This thread is about a minibinder, a small 65-residue protein, modelled against a DUF6916 domain-containing protein from Marinimicrobium.

Target sequence: MNELKYDTFKKLEGQQVEVCDANGQQVPMKVKTVDKYDMQSSQWLGWSMLLETDQPLSVADGSYQLKHPTIGEPLLHLSAKGEAYYEIVVTEACDAE

Starting design: RKSINASIYQYKDDGGYYYEIGINAYIDGNYYDFYEPDLDVPLSPEERKKLTREILDYLAKELEQ

Structure prediction before any mutation:
């Protein structure tokens, strides 16, 4: 999936995703929250996904595929937020309807 | 349709911490993935979070042009 939509990722709250590196190693992480935040422009929606792991220090900051049937296997940039948490930060253009 | 994912990567070596900015963009059916050179400035987790959001604000504003 090439497009990152809040409504799609919000469905993952409380579910598990696999965080996969280029070597094929996978670490399961629970989706704790997917929350909106305000962008400076009203034409964009900001949101972030917080991932929790029972395996602290197991994943370095970097680019990983997140695997789940709802989102497929998008390649995303993750950064550590403490020892057991990782964050993905996204902005998407609001639909002009 | 447009979406952007960004992160500030933190690296550690004997000289301390180093940072790199990763950006992943989907713009009207095209996918772009690129990295910007490091910022040799120590950043707290809160400063990384704030700067990440500022980068997204900047990029979104550029795409509105």
């Amino acid at each position: 999936m090439n497009e990152l939509k809040y409504d799609t990722f919000k469905k993952l709250e409380g579910q598990q995703v696999e965080v996969c590196d280029a070597n094929g190693q996978q670490v399961p992480m629970k989706v704790k929250t997917v929350d909106k935040y305000d962008m400076q422009s009203s034409q964009w929606l900001g949101w972030s996904m917080l991932l929790e792991t029972d395996q602290p220090l197991s994943v370095a900051d970097g680019s990983y595929q997140l695997k789940h049937p709802t989102i497929g296997e998008p390649l995303l940039h993750l950064s550590a937020k403490g020892e057991a948490y990782y964050e993905i930060v996204v902005t998407e253009a609001c639909d002009a309807e | 349709r447009k979406s952007i994912n960004a992160s500030i990567y933190q690296y550690k070596d004997d000289g301390g911490y180093y940072y790199e900015i990763g950006i992943n963009a989907y713009i009207d059916g095209n996918y772009y993935d690129f990295y910007e050179p490091d910022l040799d400035v120590p950043l707290s987790p809160e400063e990384r979070k704030k700067l990440t959001r500022e980068i997204l604000d900047y990029l979104a504003k550029e795409l509105e042009q």

The starting design sits on the target in two parts. Its first strand runs alongside a target strand, and the backbones of binder K2, I4 and A6 hydrogen-bond with the backbones of target A93, T91 and V89. Between them, binder S3, N5 and S7 point side chains at the target, where N5 and S7 meet H77. Binder strands 2 and 3 add N24, Y26, D33 and Y35 around target H77 and the N-terminal residues N2 and E3. The binder's helix covers the other side. T52 and L56 rest on target V89 to T91, R53 on Y37, and A60 and L63 on W44, while R48 pairs with D61 and D57 and E64 reach the polar loop at Q40 to Q43.

Everything below, structures and effects alike, comes from computer modelling: plausible, but not tested in the lab. Each mutant is compared with the template, the best design so far.

### Mutant 1: D33Q

The replacement D33Q, in the binder's third strand, is expected to give a much weaker binder. In the template, D33 hydrogen-bonds to target H77. With Q33 the model no longer finds a placement it trusts, so there are no new contacts to read. Q is close to D in size but has no charge, and losing that charge beside H77 may be what hurts here. The template stays as it was.

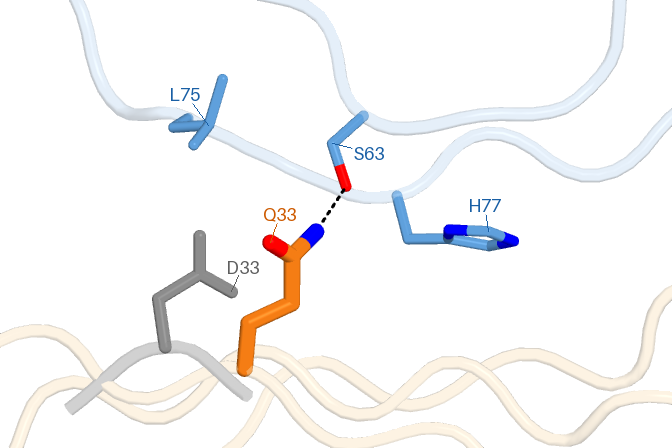
Close-up of D33Q with target S63, L75 and H77; the old side chain is gray, the new one orange and the target blue. Only one of the repeated predictions is pictured each time, with dashes for its possible hydrogen bonds; a bond that most other predictions lack is treated as absent in the text.

### Mutant 2: S7K + T52H

This mutant pairs S7K in the first strand with T52H in the helix, and its modelled interface deteriorates badly. S7 lies against target H77 and hydrogen-bonds to S79; T52 sits on V89. The model can't place the mutant reliably, so neither replacement can be blamed alone. Both new side chains are bulkier, and crowding is a reasonable guess. The template is unchanged.

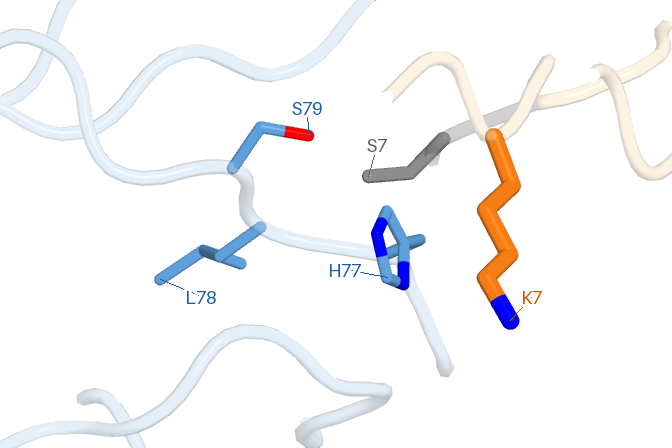
Close-up of S7K with target H77, L78 and S79.

### Mutant 3: D33T

Here D33 becomes T, which is computed to be highly unfavorable. The contact at stake is again the hydrogen bond from D33 to target H77, and again no dependable pose comes back. T is shorter than D and uncharged, so it probably can't stand in for D beside H77 in this template, which is kept.

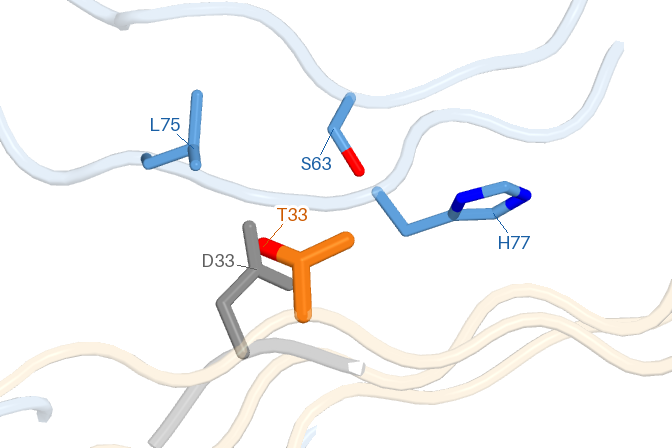
Close-up of D33T with target S63, L75 and H77.

### Mutant 4: K2M + T52R

K2M changes the start of the first strand and T52R the middle of the helix. Together they are expected to make a far weaker binder. K2 lies on target W44 and its backbone pairs with A93; T52 touches V89. The predicted placement is lost, which hides the separate effects. One likely problem is R52, which brings a long, charged side chain to a spot where a small one met a hydrophobic valine. The template carries on without either change.

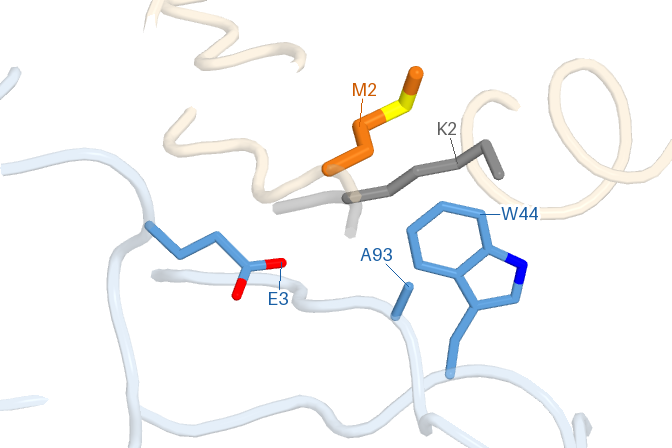
Close-up of K2M with target E3, W44 and A93.

### Mutant 5: S7F + R48K

With S7F in the first strand and R48K in the helix, the modelled interface falls apart. S7 had its hydrogen bond to target S79 and its contact with H77, while R48 formed a salt bridge with D61. K48 keeps the positive charge, whereas F7 is much larger than S and can't hydrogen-bond through its side chain. That makes F7 the easier suspect, but the pair was only modelled together. Neither replacement is kept.

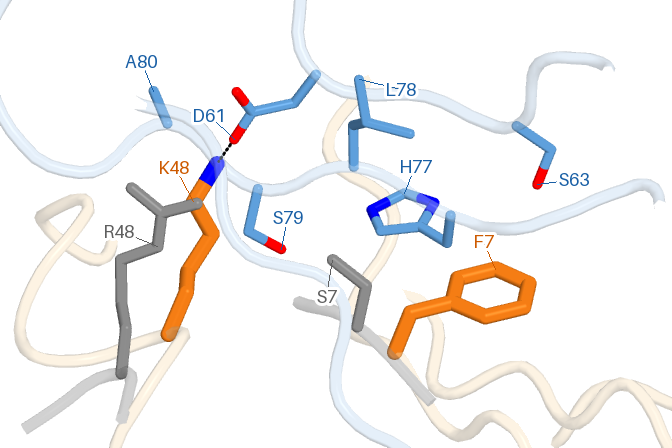
Close-up of S7F and R48K with target D61, S63, H77, L78, S79 and A80.

### Mutant 6: R1D + D57W

R1D reverses the charge at the binder's first residue, and D57W puts a large aromatic near the end of the helix. The pair is computed to be unfavorable. R1 had a salt bridge with target E3; D1 now sits near both E3 and D95, and this crowding of negative charges is a likely cost. W57 gives up D57's contacts with Q40 and turns to M39, where it packs and hydrogen-bonds to the backbone. New contacts from S7, Y26 and R48 to target L78, L4 and A80 don't make up for it. The template remains in place.

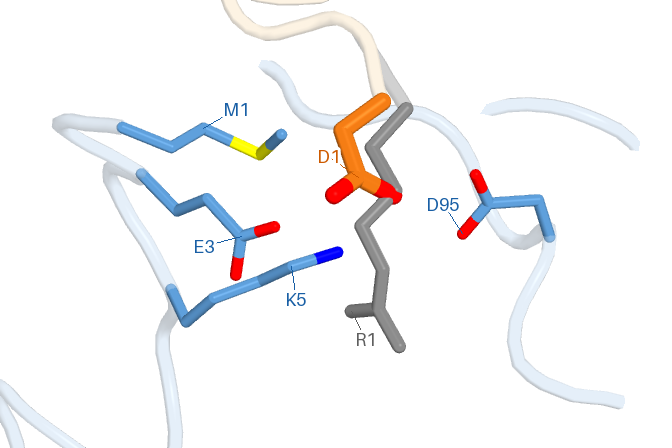
Close-up of R1D with target M1, E3, K5 and D95.

### Mutant 7: Y26L + E64K

Replacing Y26 in the second strand with L, and E64 late in the helix with K, is expected to weaken binding severely. Y26 covers target N2 and E3; E64 hydrogen-bonds to S41 and W44 and lies against Q43 and W44. No trustworthy pose remains. L lacks the tyrosine's ring and hydroxyl, and K reverses the charge at 64, so either could be at fault. The template isn't altered.

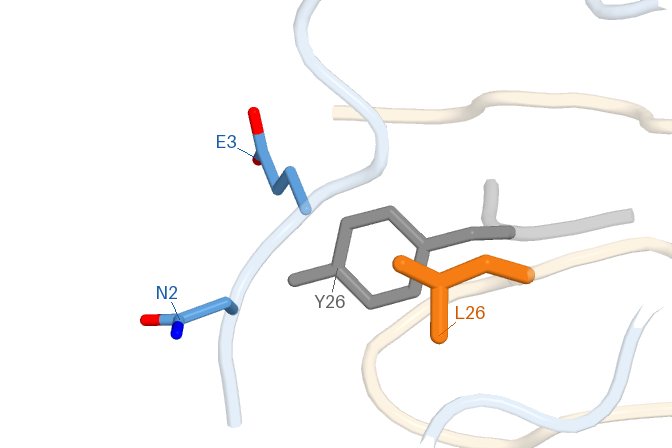
Close-up of Y26L with target N2 and E3.

### Mutant 8: R1G

R1G strips the first residue of its side chain, and the result is expected to be a stronger binder. On paper this looks like a loss, since the salt bridge with target E3 disappears and G1 only brushes that residue. However, R1 also sat close to K5, another positive charge, and relief from that repulsion may help. The contacts alone don't settle it. G1 joins the template.

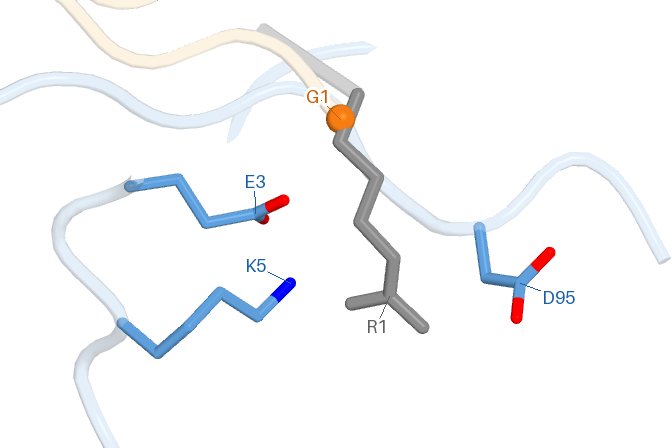
Close-up of R1G with target E3, K5 and D95.

### Mutant 9: N5R + E64Q

N5R in the first strand, combined with E64Q in the helix, is computed to be very unfavorable. N5 is well embedded: it lies on target L76 and H77, and its side chain hydrogen-bonds to the backbones of H77 and V89. E64 makes its usual contacts with S41, Q43 and W44. The model has no reliable pose for the mutant. R is much longer than N and charged, so it may not fit that space, though E64Q could contribute. The template keeps N5 and E64.

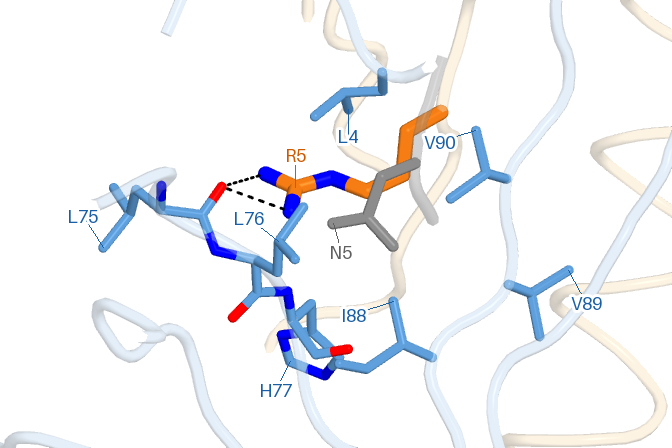
Close-up of N5R with target L4, L75, L76, H77, I88, V89 and V90.

### Mutant 10: Y31F + R53M

Y31F takes a hydroxyl off the third strand, and R53M swaps a charged helix residue for a hydrophobic one. The modelled interface improves. Y31 was only grazing target L75, while F31 rests firmly on it; M53 still covers Y37, as R53 did. Elsewhere, Y9 gains a hydrogen bond to the backbone of G62, R48 gains one to the backbone of A80, and P45 meets K81. Less polar side chains probably suit L75 and Y37 better, but the two effects can't be separated. Both replacements enter the template.

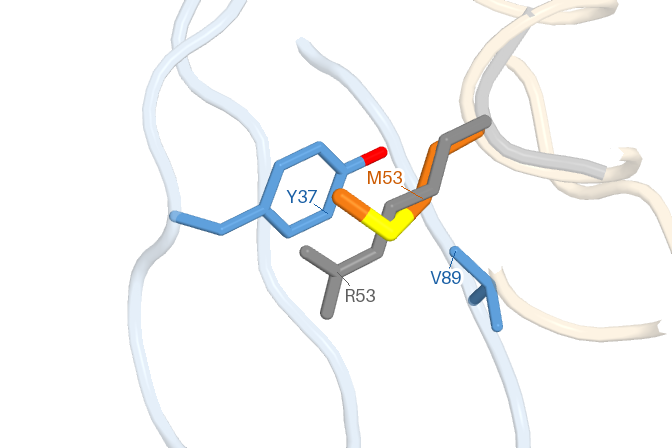
Close-up of R53M with target Y37 and V89.

### Mutant 11: Y26H + L56K

This mutant has Y26H in the second strand and L56K in the helix, and it is expected to bind far more weakly. Y26 now covers target N2, E3 and L4, and L56 sits on V89, V90 and T91. The predicted pose is lost. K56 would set a charge against a largely hydrophobic patch, a probable penalty, although Y26H may matter too. The template moves on with Y26 and L56.

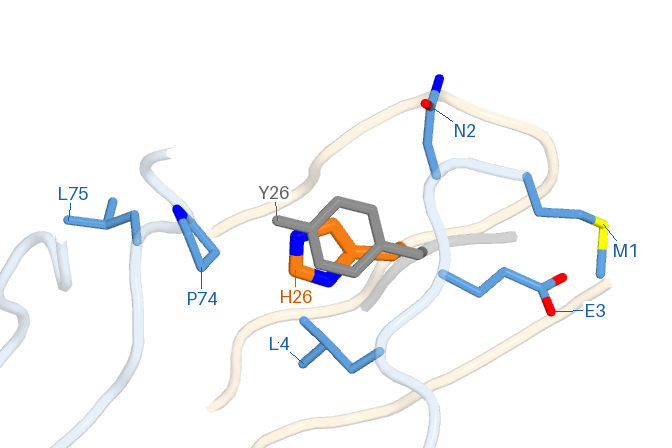
Close-up of Y26H with target M1, N2, E3, L4, P74 and L75.

### Mutant 12: D57Q

D57Q, near the end of the helix, is computed to be unfavorable. D57 packs on target Q40 and hydrogen-bonds to its backbone. Q57 shifts to M39 and makes no hydrogen bond, and a new one from the backbone of G1 to E3 doesn't compensate. The lost link to Q40 is the likeliest reason. D57 stays in the template.

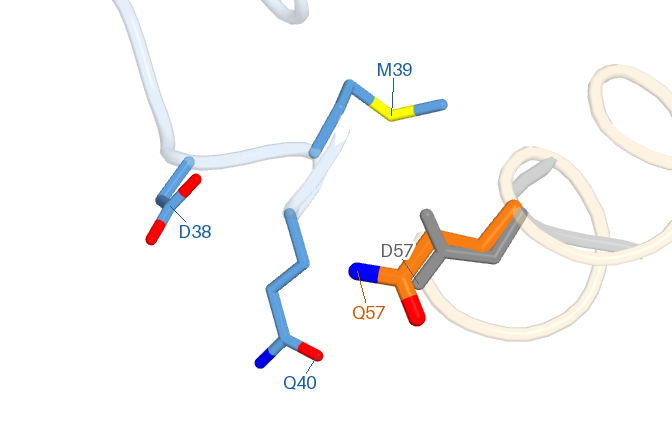
Close-up of D57Q with target D38, M39 and Q40.

### Mutant 13: G1R + F31Y

G1R and F31Y put back the starting residues at both positions, and the modelled interface deteriorates. R1 does little more than graze target E3, with no salt bridge this time. Y31 loses its hold on L75, and Y26 lets go of L4. The hydroxyl on Y31 may sit poorly beside a leucine, but the double change leaves each share unknown. The template retains G1 and F31.

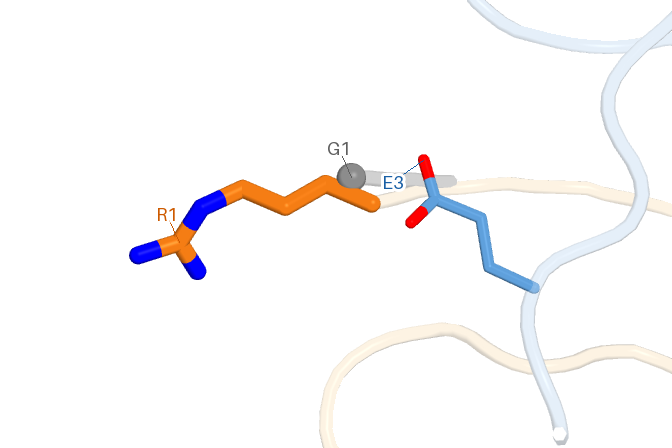
Close-up of G1R with target E3.

### Mutant 14: Y9L + M53I

With Y9L in the first strand and M53I in the helix, the mutant is expected to be a stronger binder. L9 still packs on target D61, G62 and H77, but Y9's hydrogen bonds to H77 and to the backbones of G62 and S63 are gone. I53 keeps the contact with Y37. Y26 gains a hydrogen bond to the backbone of L75, while N5 loses its packing on H77 and D33 its hydrogen bond there. That is a net loss of listed contacts, so they don't explain the gain. The template takes on L9 and I53.

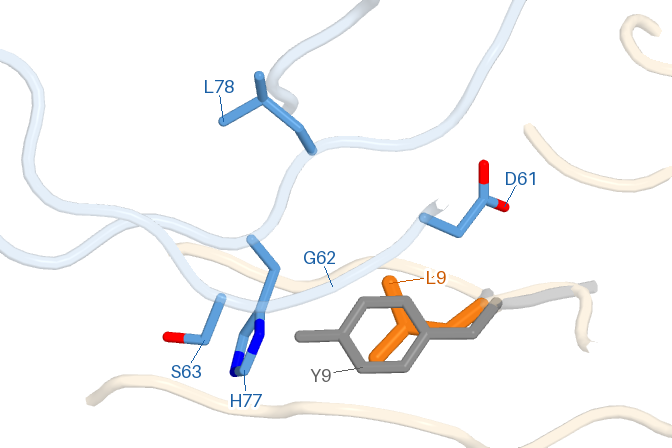
Close-up of Y9L with target D61, G62, S63, H77 and L78.

### Mutant 15: Y19F + D33Q

Y19F falls in the second strand, away from the target, and D33Q returns to a position seen before. This time the combination is computed to be favorable. The setting has changed: in the current template D33 has no hydrogen bond to target H77 and only skims it and L75. Q33 hydrogen-bonds to S63 instead, and N5 packs on H77 again. With less for D33 to lose, an uncharged polar side chain may now fit better. Y19F touches nothing on the target, yet its share can't be excluded. Both changes are adopted.

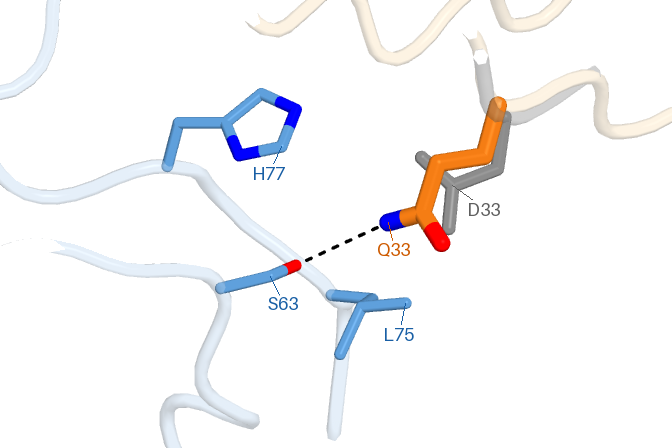
Close-up of D33Q with target S63, L75 and H77.

### Mutant 16: S3A + I4L

S3A and I4L are neighbors in the first strand, and together they are expected to give a weaker binder. A3 still lies on target L4 and E92 but loses the serine's hydrogen bond to the backbone of L4. L4 of the binder repeats what I4 did, pairing with and packing on T91. Q33 gains contact with H77, while Y26 drops N2 and L56 drops V90. The missing hydrogen bond is the clearest loss. The template is untouched.

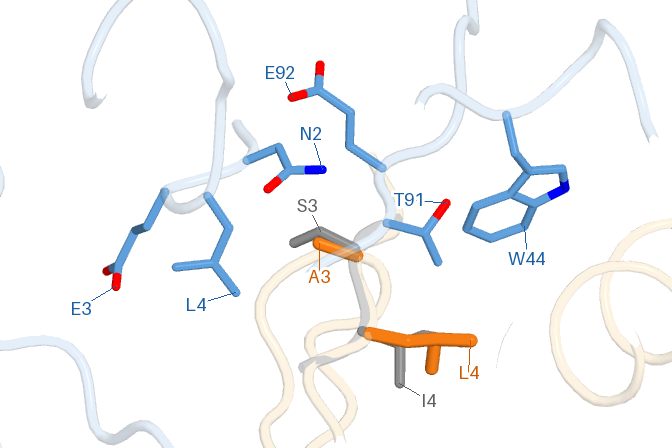
Close-up of S3A and I4L with target N2, E3, L4, W44, T91 and E92.

### Mutant 17: I4L + Q10K

I4L comes back, now with Q10K at the far end of the first strand, and the predicted binding is essentially level with the template. Binder L4 keeps both contacts with target T91. K10 keeps the hydrogen bond to D61, which comes from the backbone and so doesn't need a particular side chain. Q33 also touches H77. With no gain, neither replacement is taken up.

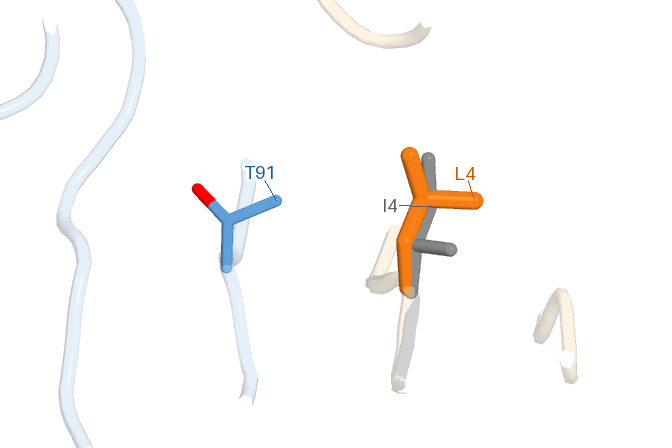
Close-up of I4L with target T91.

### Mutant 18: S3A

S3A on its own is computed to be unfavorable. A3 still packs on target L4 and E92, but the hydrogen bond to the backbone of L4 is gone, and Y26 loses N2. Since only one residue differs, the drop belongs to S3A, most likely through the missing hydroxyl. S3 stays in the template.

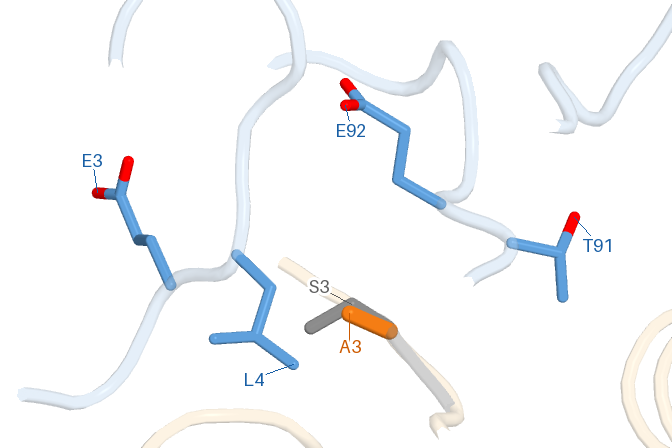
Close-up of S3A with target E3, L4, T91 and E92.

### Mutant 19: D57K

D57K reverses the charge near the end of the helix, and the modelled interface neither improves nor deteriorates noticeably. K57 packs on target M39 and hydrogen-bonds to Q40, whereas D57 packs on both and bonds to the backbone of Q40. E64 loses its hydrogen bond to S41. Keeping some hydrogen bond to Q40 may be why K holds level where Q did not. The template keeps D57.

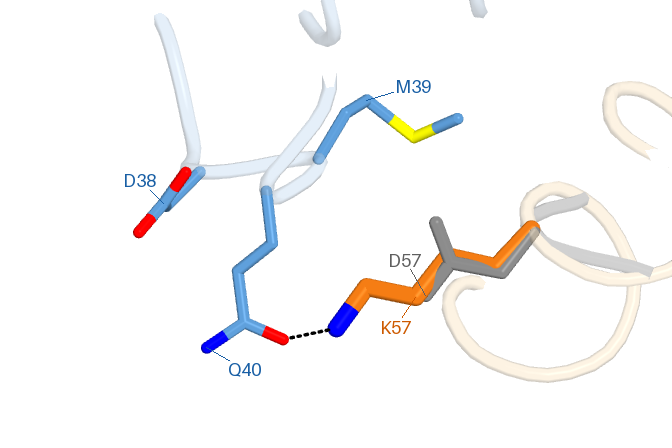
Close-up of D57K with target D38, M39 and Q40.

### The final design

The best design overall is mutant 15, which differs from the start by R1G, Y9L, Y19F, Y31F, D33Q and R53I. It is expected to be a much stronger binder than the starting design, and the model places it with confidence.

Final design: GKSINASILQYKDDGGYYFEIGINAYIDGNFYQFYEPDLDVPLSPEERKKLTIEILDYLAKELEQ

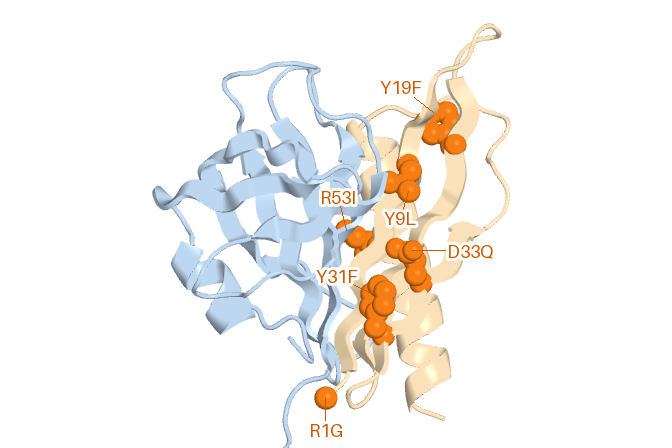
The whole final complex, with the target pale blue, the binder pale orange and the side chains that differ from the start as orange spheres.

### What this target wants from a binder

The predictions favor a first strand that pairs with the target backbone from V89 to A93 and carries small polar side chains between the pairing residues. S3 has the firmest support, because losing its hydroxyl is unfavorable even alone. N5 and S7 look equally exacting, but their larger replacements were always modelled with a second change. At position 4, I and L appear interchangeable.

Around target L75 and Y37, hydrophobic side chains do well: F at 31, and M or I at 53. L at 9 also appears in a favorable pair, despite making fewer hydrogen bonds. Over V89 to T91, the helix seems to want a small residue at 52 and a hydrophobic one at 56. A60 and L63 cover W44 throughout, though neither was varied.

At the polar edge, position 57 should keep a hydrogen bond to Q40, which D and K both do. E64 and Y26 look worth keeping, with the caution that their replacements came only in pairs. Position 33 depends on its surroundings: D suits the early template, Q the later one.

What to avoid, on these predictions, is a charged side chain at the binder's first residue, where G does best, and bulky or charged groups where S7, T52 and L56 meet the target.